# Side-chain changes in a nanobody against a grass HMA domain

An exposed β-sheet offers a binder backbone hydrogen bonds and a mixture of polar and nonpolar side chains, but few deep holds. The chemical problem is to cover such a surface closely while repaying every polar group that loses its water. Here the sheet belongs to an HMA domain-containing protein from the grasses (Poaceae), and the site extends to neighboring helices and a glycine-rich tail.

Target sequence: MDYRQFYCMTLRMSIDCNGCYQKIRRALLQMQELESHLIDRKHGRVSVWGAFSPQDVAIKIRKRTNRRVEILELREAAGPGGGDEQGAGGGQMPPN

Starting nanobody (VHH): EVQLVESGGGLVQAGGSLRLSCVASGIEEMPNNMAWYRQPPGNERDWVATIALRGTKYADSVKGRFTVSRDNAKNTLYLQMNSLEPEDTATYYCWDRFSEIWGQGTLVTVSS

Predicted starting complex, target first:
């Protein structure tokens, strides 16, 4: 009975050293509303998934990392239960 | 870029067990939101299980019989399938939420 709206959000952030990477990673791990994340160092992107307020999360990440944050992409997502996951829900099939 | 390769499928009698593997490559870190799906012959792809950083969830049809786990040192996602039934016959796929990449699948056939 999870009534929360899940999002998948991708942020642009500068990740130009291992110290910057670790600071970002540590901040994300401390945010319990982020159920999963991906840090793409090569392209300077951070993706997060969970039930959260996108603006609030972006602000928290900015404050905790003291780094510029730009929202590149935001989409509604299914929760951990699979019924409405993109690529599986509504009869839609993944490419292959 | 992320690449996913499933293995471990095969022919098994009803009541048997199999463990599927999904090896992730082309990554800096093991993905922490992955799922298993399956496509029975002639049917649509169905969700089986999801493992996220903070939890794991299963489709009702597999609860208590299937277990998802991961080995971050080997960049591998596992699906342990016990008490297999003929209706579990399908091609099984792993999927990465953030890259949206699918594996090529591994066939599981459960005979009566």
């Amino acid at each position: 009975m999870d009534y929360r709206q899940f999002y998948c959000m991708t942020l642009r952030m500068s990740i130009d050293c291992n110290g910057c990477y670790q600071k970002i990673r540590r901040a994300l791990l401390q945010m319990q509303e982020l159920e999963s994340h991906l840090i793409d160092r090569k392209h300077g992107r951070v993706s997060v998934w969970g039930a959260f307020s996108p603006q609030d999360v972006a602000i928290k990440i900015r404050k905790r990392t003291n780094r510029r944050v730009e929202i590149l992409e935001l989409r509604e997502a299914a929760g951990p239960g699979g019924g409405d996951e993109q690529g599986a829900g509504g009869g839609q099939m993944p490419p292959n | 870029e992320v690449q996913l390769v499933e293995s471990g499928g095969g022919l098994v009698q009803a009541g048997g067990s199999l463990r599927l593997s999904c090896v992730a490559s082309g990554i800096e870190e093991m993905p922490n939101n992955m799922a298993w799906y399956r496509q029975p012959p002639g049917n649509e792809r169905d969700w089986v299980a999801t493992i996220a950083l903070r939890g794991t969830k299963y489709a009702d049809s597999v609860k208590g019989r299937f277990t998802v786990s991961r080995d971050n040192a080997k960049n591998t996602l596992y699906l342990q399938m016990n008490s297999l039934e003929p209706e579990d016959t399908a091609t099984y796929y792993c999927w990465d939420r953030f890259s949206e990449i699918w594996g090529q699948g591994t066939l599981v056939t459960v005979s009566s």

Nothing here is measured: the structures are predictions, and each effect on binding is a computed judgment of the modelled interface. Numbering runs sequentially along each chain rather than by an antibody scheme. Every change is in the nanobody, and each mutant is made from and compared with the incumbent, the best design up to that point.

## L53F

L53F, in CDR2, is disfavored by the calculation. Leu53 rests against target Leu29 while its backbone hydrogen-bonds to Glu35 and Ser36. With phenylalanine the model finds no reliable placement, so the new contacts cannot be read. A rigid ring may be too bulky so close to that backbone pairing.

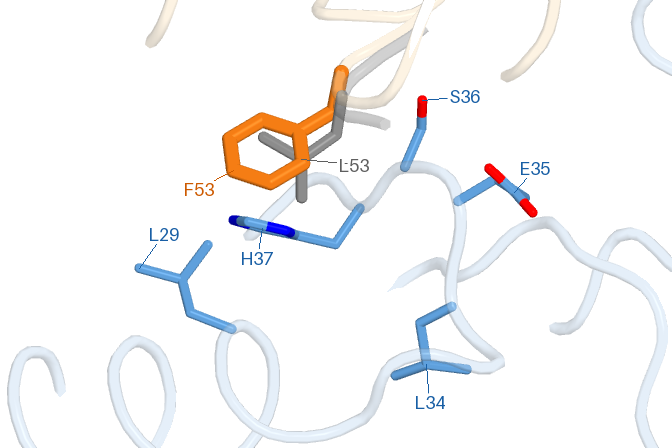
L53F beside target Leu29 and Leu34 to His37, with the old side chain gray, the new one orange and target residues blue. Only one of the repeated predictions is pictured each time, with dashes for its possible hydrogen bonds; the text goes by what most predictions agree on, which may be fewer bonds.

## N32G

With N32G in CDR1, the modelled interface deteriorates sharply. Asn32 lies against target Ser36, bonding to it through its own main chain, and also hydrogen-bonds to the backbone of His37. The glycine mutant has no dependable docked arrangement. Removing the amide probably costs a hold on the strand and loosens the loop.

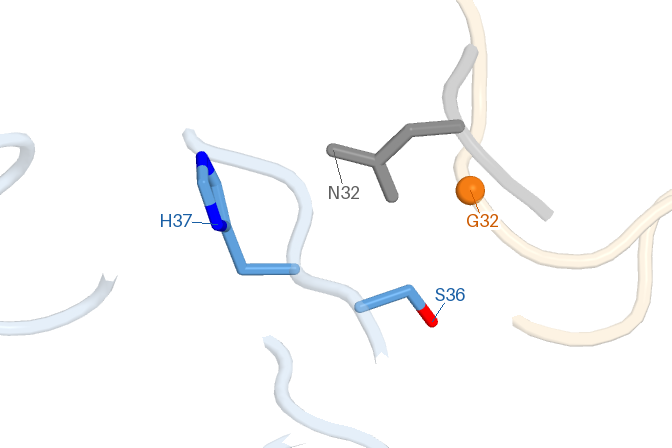
N32G with target Ser36 and His37.

## K57Y

The calculation favors K57Y, in CDR2. Lys57 lies along Pro80 and Gly81 of the target's tail; tyrosine keeps the proline contact and adds a hydrogen bond to Glu35. Nanobody Trp47 gains a bond to the Pro80 backbone, while Leu53 loses its bond to Ser36. Aromatic rings pair well with proline, and this one may help by bridging tail and sheet. The mutant becomes the incumbent.

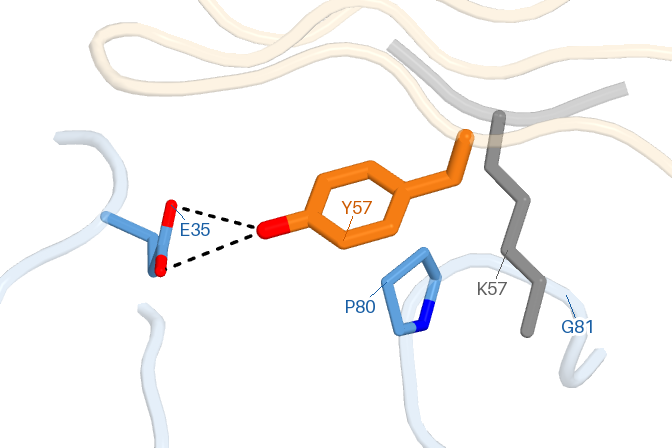
K57Y with target Glu35, Pro80 and Gly81.

## F98S

F98S, in CDR3, is strongly disfavored by the calculation. Phe98 spreads across the target's sheet, touching Cys8, Ser36 to Leu38, and Ser47 to Trp49. Serine retains only the Leu38 contact and a hydrogen bond to Ser36, and nanobody Asn33 loses its own bond to Ser36. A few new contacts appear elsewhere, but they evidently cannot replace the surface buried by the ring.

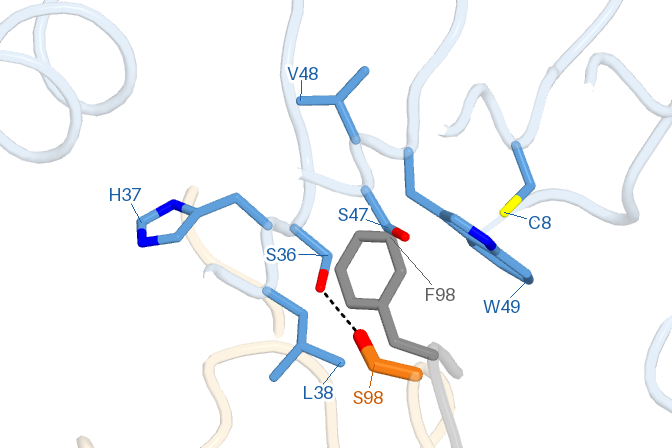
F98S against target Cys8, Ser36 to Leu38, and Ser47 to Trp49.

## T56I

T56I leaves the modelled interface about as good as before. Neither threonine nor isoleucine at this CDR2 position makes a lasting contact with the target, so the added hydrophobicity has no apparent partner. Nanobody Leu53 slips off target Leu29 without evident cost. The incumbent stays.

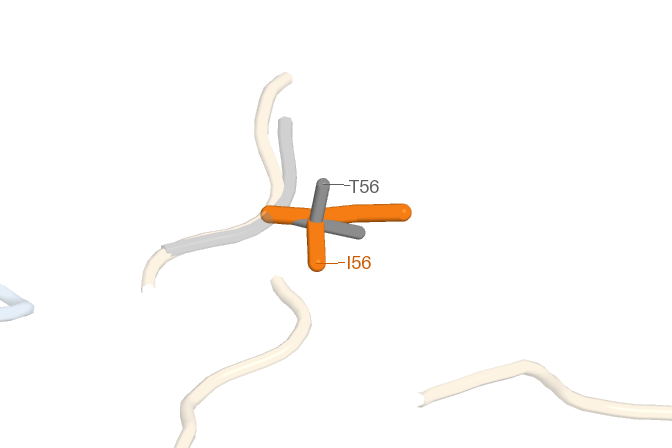
T56I, with no target residue near enough to be drawn.

## R97L

The modelled interface deteriorates with R97L, in CDR3. Both side chains lean on target Trp49, but the nanobody shifts. CDR2 picks up contacts, while the hydrogen bonds from nanobody Glu29 to target Tyr21 and from nanobody Trp47 to the Pro80 backbone disappear. Arginine's long, flat-ended cation may suit the indole better than a short branched chain, although the shift blurs the cause.

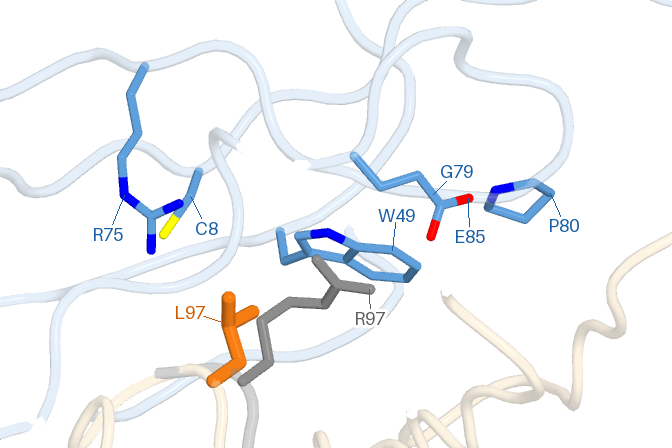
R97L near target Cys8, Trp49, Arg75, Gly79, Pro80 and Glu85.

## G55R

G55R, in CDR2, is favored by the calculation and is carried forward. Gly55 has no steady partner, and the arginine comes close to target Arg4, a like charge that hardly explains a gain. Nanobody Leu53, however, now presses against Glu35 and Ser36. The benefit may come from a better-seated loop, or from a positive charge near the acidic Glu35.

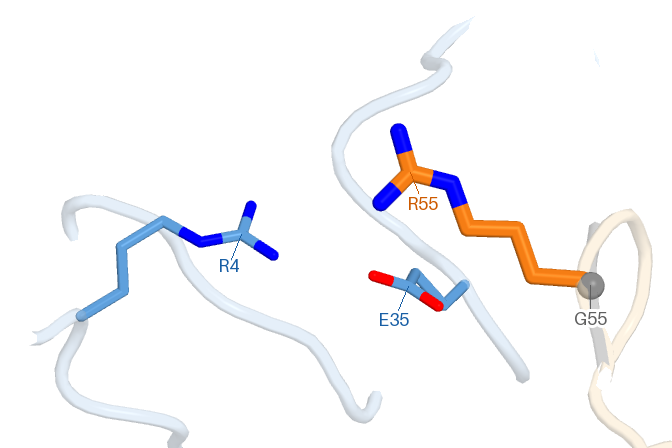
G55R with target Arg4 and Glu35.

## A52L

With A52L, also in CDR2, the modelled interface improves. Alanine touches only target Glu35, whereas leucine reaches Trp49 too, plausibly filling space beside the indole. Contacts grow between nanobody Glu29 and target Tyr21, and between Leu53 and target His37. Nanobody Trp47 trades Pro80 for Gly82, and Asn32 gives up its backbone bond to Ser36. This mutant takes over as the incumbent.

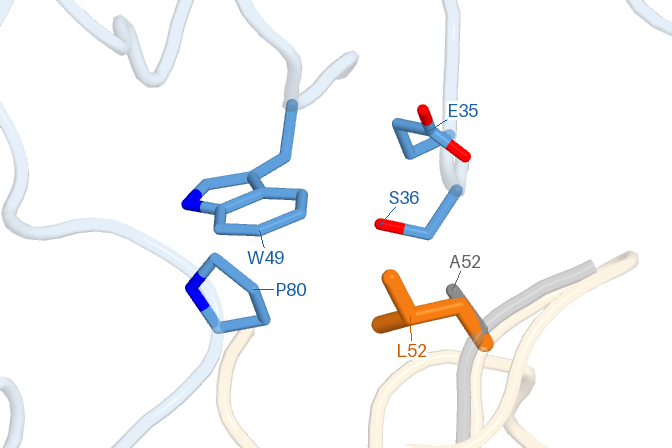
A52L with target Glu35, Ser36, Trp49 and Pro80.

## E100T

The calculation is essentially indifferent to E100T, in CDR3. Glu100 forms a salt bridge with target Arg75 and a hydrogen bond to the Gly89 backbone; threonine merely grazes Gly89 and Gly91. Those polar bonds apparently add little, perhaps because water competes well for them. The incumbent keeps its glutamate.

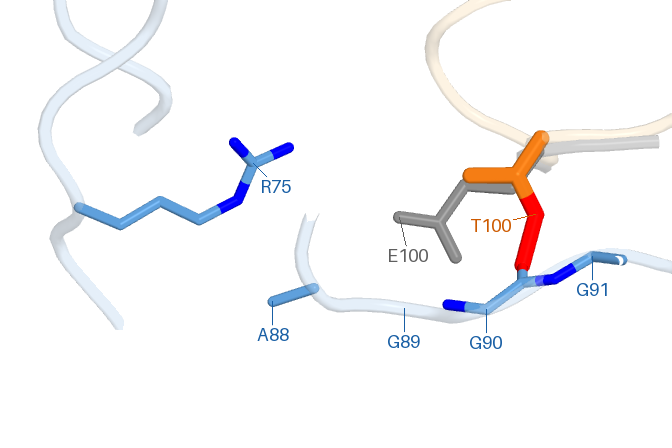
E100T near target Arg75 and Ala88 to Gly91.

## E28D

E28D, in CDR1, makes no appreciable difference to the modelled interface and is not adopted. Glu28 only brushes target Arg41 and Lys42, and the shorter aspartate has no persistent contact. The charges are complementary, but there seems to be little direct interaction to lose.

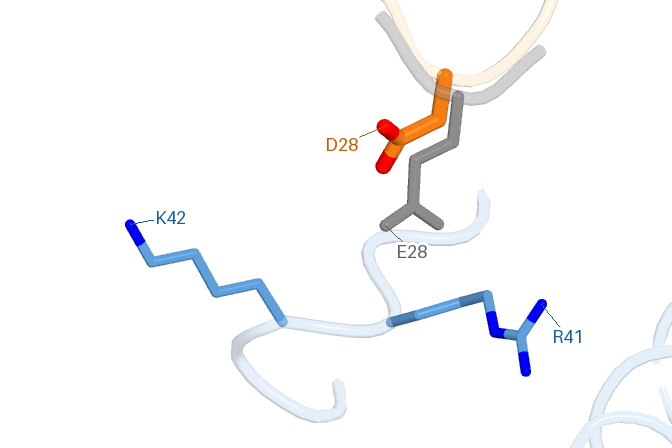
E28D near target Arg41 and Lys42.

## L52N

The calculation strongly disfavors L52N. Asparagine stays against target Glu35 and hydrogen-bonds to it, but loses leucine's contact with Trp49. Nearby, nanobody Arg54 exchanges its bonds to Gln32 for bonds to the backbone of Leu28 and Leu29. Since the two side chains are similar in size, the result suggests that nonpolar cover for the indole matters more here than an extra hydrogen bond.

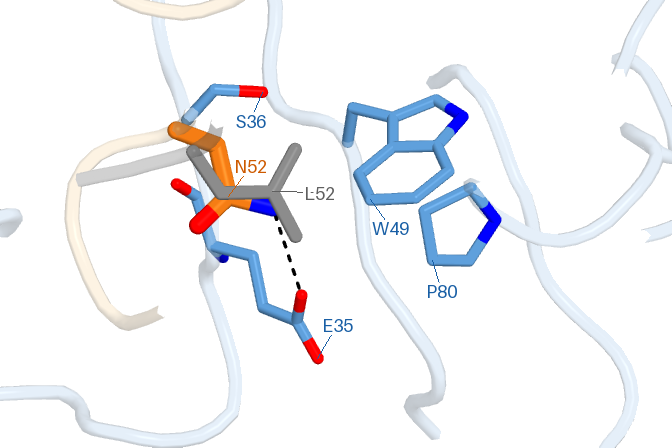
L52N with target Glu35, Ser36, Trp49 and Pro80.

## E100D

With E100D the modelled interface holds roughly level, and the incumbent is unchanged. Aspartate keeps the charge but gives up the links to target Arg75 and Gly89, instead touching Gly91 and bonding to its backbone. As with threonine, the salt bridge appears dispensable.

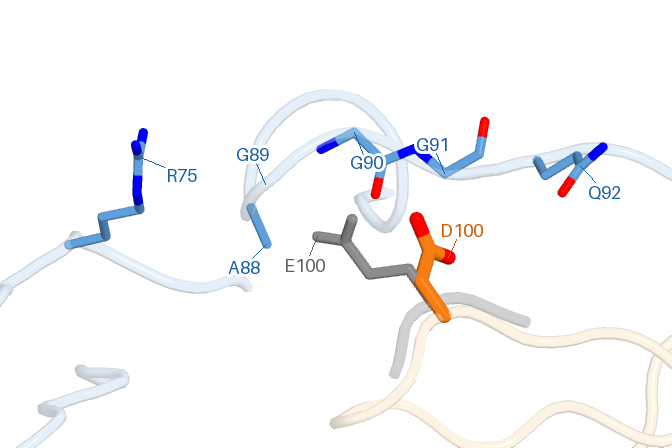
E100D near target Arg75 and Ala88 to Gln92.

## N32H

N32H is disfavored by the calculation. Histidine preserves asparagine's contact with target Ser36 and its bond to the His37 backbone, and adds contact with His37, which nanobody Leu53 then loses. The ring may crowd that neighbor, though the contacts alone do not settle it. Together with the glycine mutant, this points to a position that prefers a compact amide.

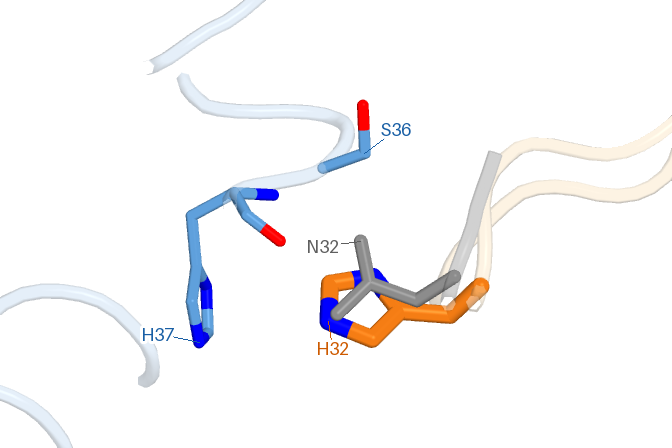
N32H with target Ser36 and His37.

## T50Y

The modelled interface deteriorates when CDR2 takes T50Y. Thr50 sits against target Pro80 and hydrogen-bonds to its backbone. Tyrosine does neither, touching Asn96 at the tip of the tail in a shifted complex. Its hydroxyl is probably carried too far out to stand in for threonine's.

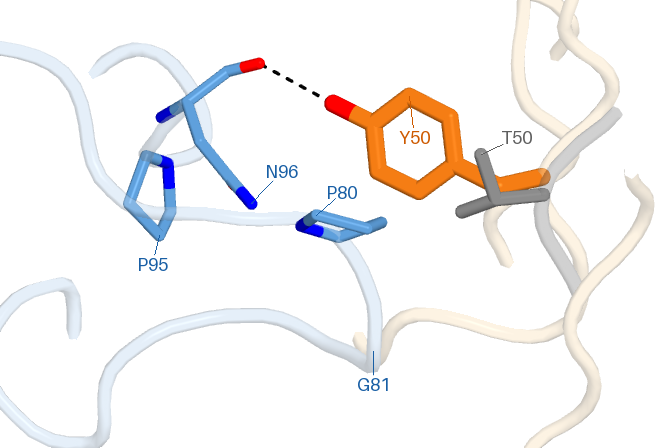
T50Y with target Pro80, Gly81, Pro95 and Asn96.

## E29W

E29W, in CDR1, is disfavored by the calculation. Like glutamate, tryptophan both touches and hydrogen-bonds to Tyr21 on the target's helix, so the contacts do not explain the decline. The bulk of the indole may simply be awkward here.

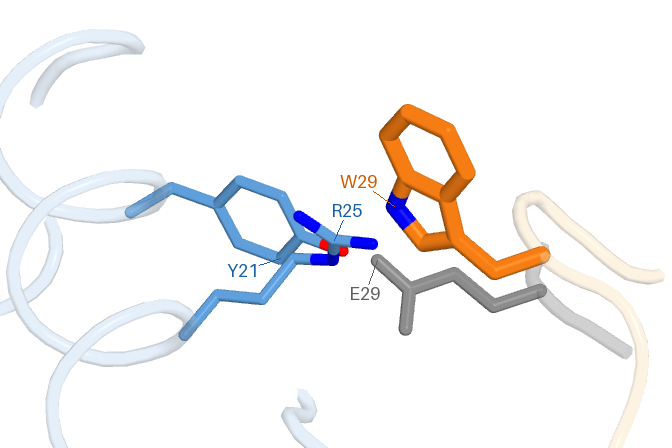
E29W with target Tyr21 and Arg25.

## L52G

Under L52G the modelled interface deteriorates badly. Glycine leaves target Trp49 and scarcely reaches Glu35 and Ser36, and the nanobody shifts. Some backbone hydrogen bonds form, but contacts fade elsewhere, including that of nanobody Leu53 with target Leu29. As with asparagine, losing the nonpolar contact with Trp49 is a likely cause, here perhaps compounded by a floppier loop.

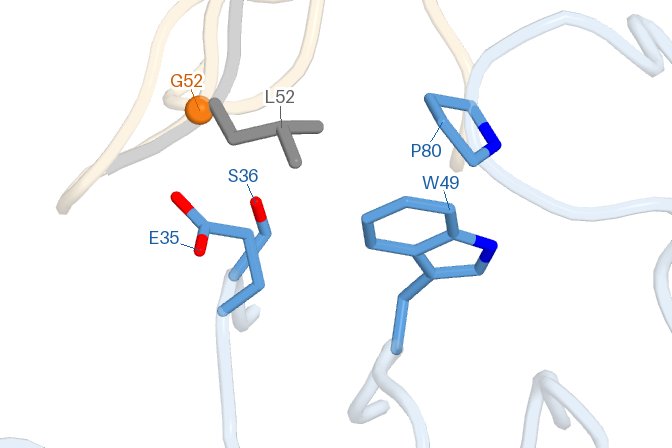
L52G with target Glu35, Ser36, Trp49 and Pro80.

## E29M

The calculation rates E29M about even with the incumbent, which is retained. Methionine abandons target Tyr21 and lies against Leu38 and Ile39, apparently a fair exchange. Neither the charge nor the Tyr21 bond seems essential, so tryptophan's penalty more likely reflects its size or rigidity.

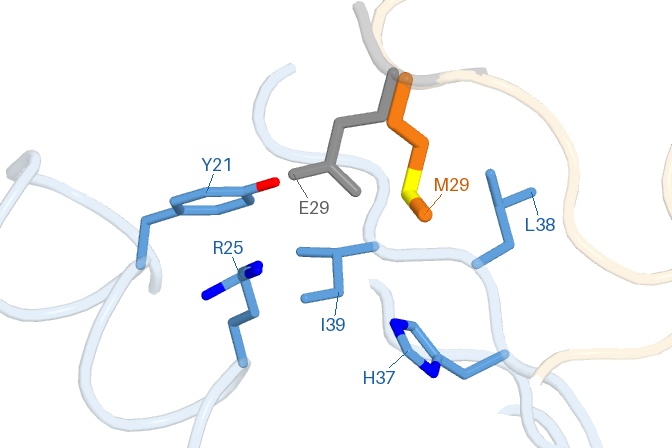
E29M among target Tyr21, Arg25, and His37 to Ile39.

## R54M

R54M, in CDR2, is disfavored by the calculation. Arg54 lies along target Gln32 and hydrogen-bonds to its side chain and to the backbone of Gln32 and Leu34. Methionine lacks the donors and finds no stable contact, and nanobody Leu53 also loses touch with Glu35, Ser36 and His37. The arginine therefore seems to tether CDR2 so that its neighbor sits against the strand.

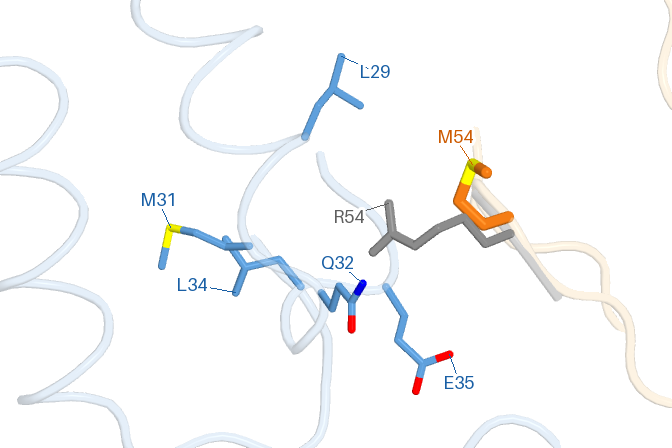
R54M with target Leu29, Met31, Gln32, Leu34 and Glu35.

## The resulting design

The best design overall carries K57Y, G55R and A52L, all in CDR2. The calculation favors it strongly over the start and models its interface with confidence.

Final sequence: EVQLVESGGGLVQAGGSLRLSCVASGIEEMPNNMAWYRQPPGNERDWVATILLRRTYYADSVKGRFTVSRDNAKNTLYLQMNSLEPEDTATYYCWDRFSEIWGQGTLVTVSS

In this model Arg55 forms a salt bridge with target Glu35, while Tyr57 keeps its Pro80 contact but no longer bonds to Glu35. The contacts seen when a change first appears do not all persist.

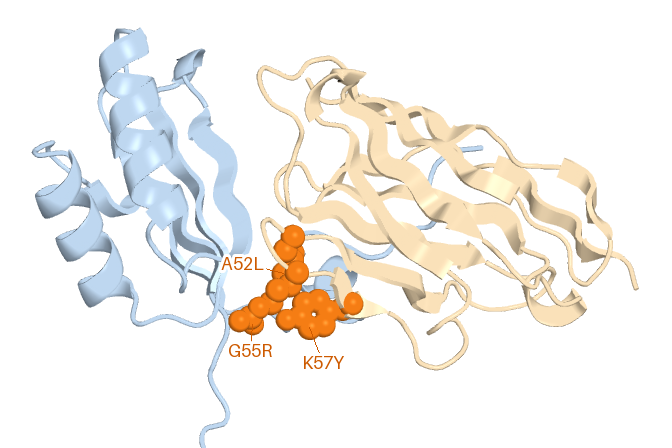
The whole final complex, with the target pale blue, the nanobody pale orange and side chains that differ from the start as orange spheres.

## What this target wants from a binder

The predictions favor close nonpolar cover of the target's sheet around Trp49, supplied by an aromatic ring at nanobody position 98 and leucine at 52, with arginine preferred to leucine at 97. Along the strand from Glu35 to His37 they favor leucine at 53 and asparagine at 32. Arginine at 54 supplies donors for the adjoining loop, and arginine at 55 suits the neighborhood of Glu35. At Pro80 they favor a small hydroxyl-bearing residue at 50 and tyrosine at 57, although contacts with so flexible-looking a tail deserve caution.

Nanobody positions 28, 56 and 100 tolerate the changes tried without gaining from them, and 29 accepts methionine. The predictions argue against small or polar replacements at 52 and 98, glycine at 32, removing the donors at 54, and bulky rings at 29, 32, 50 or 53.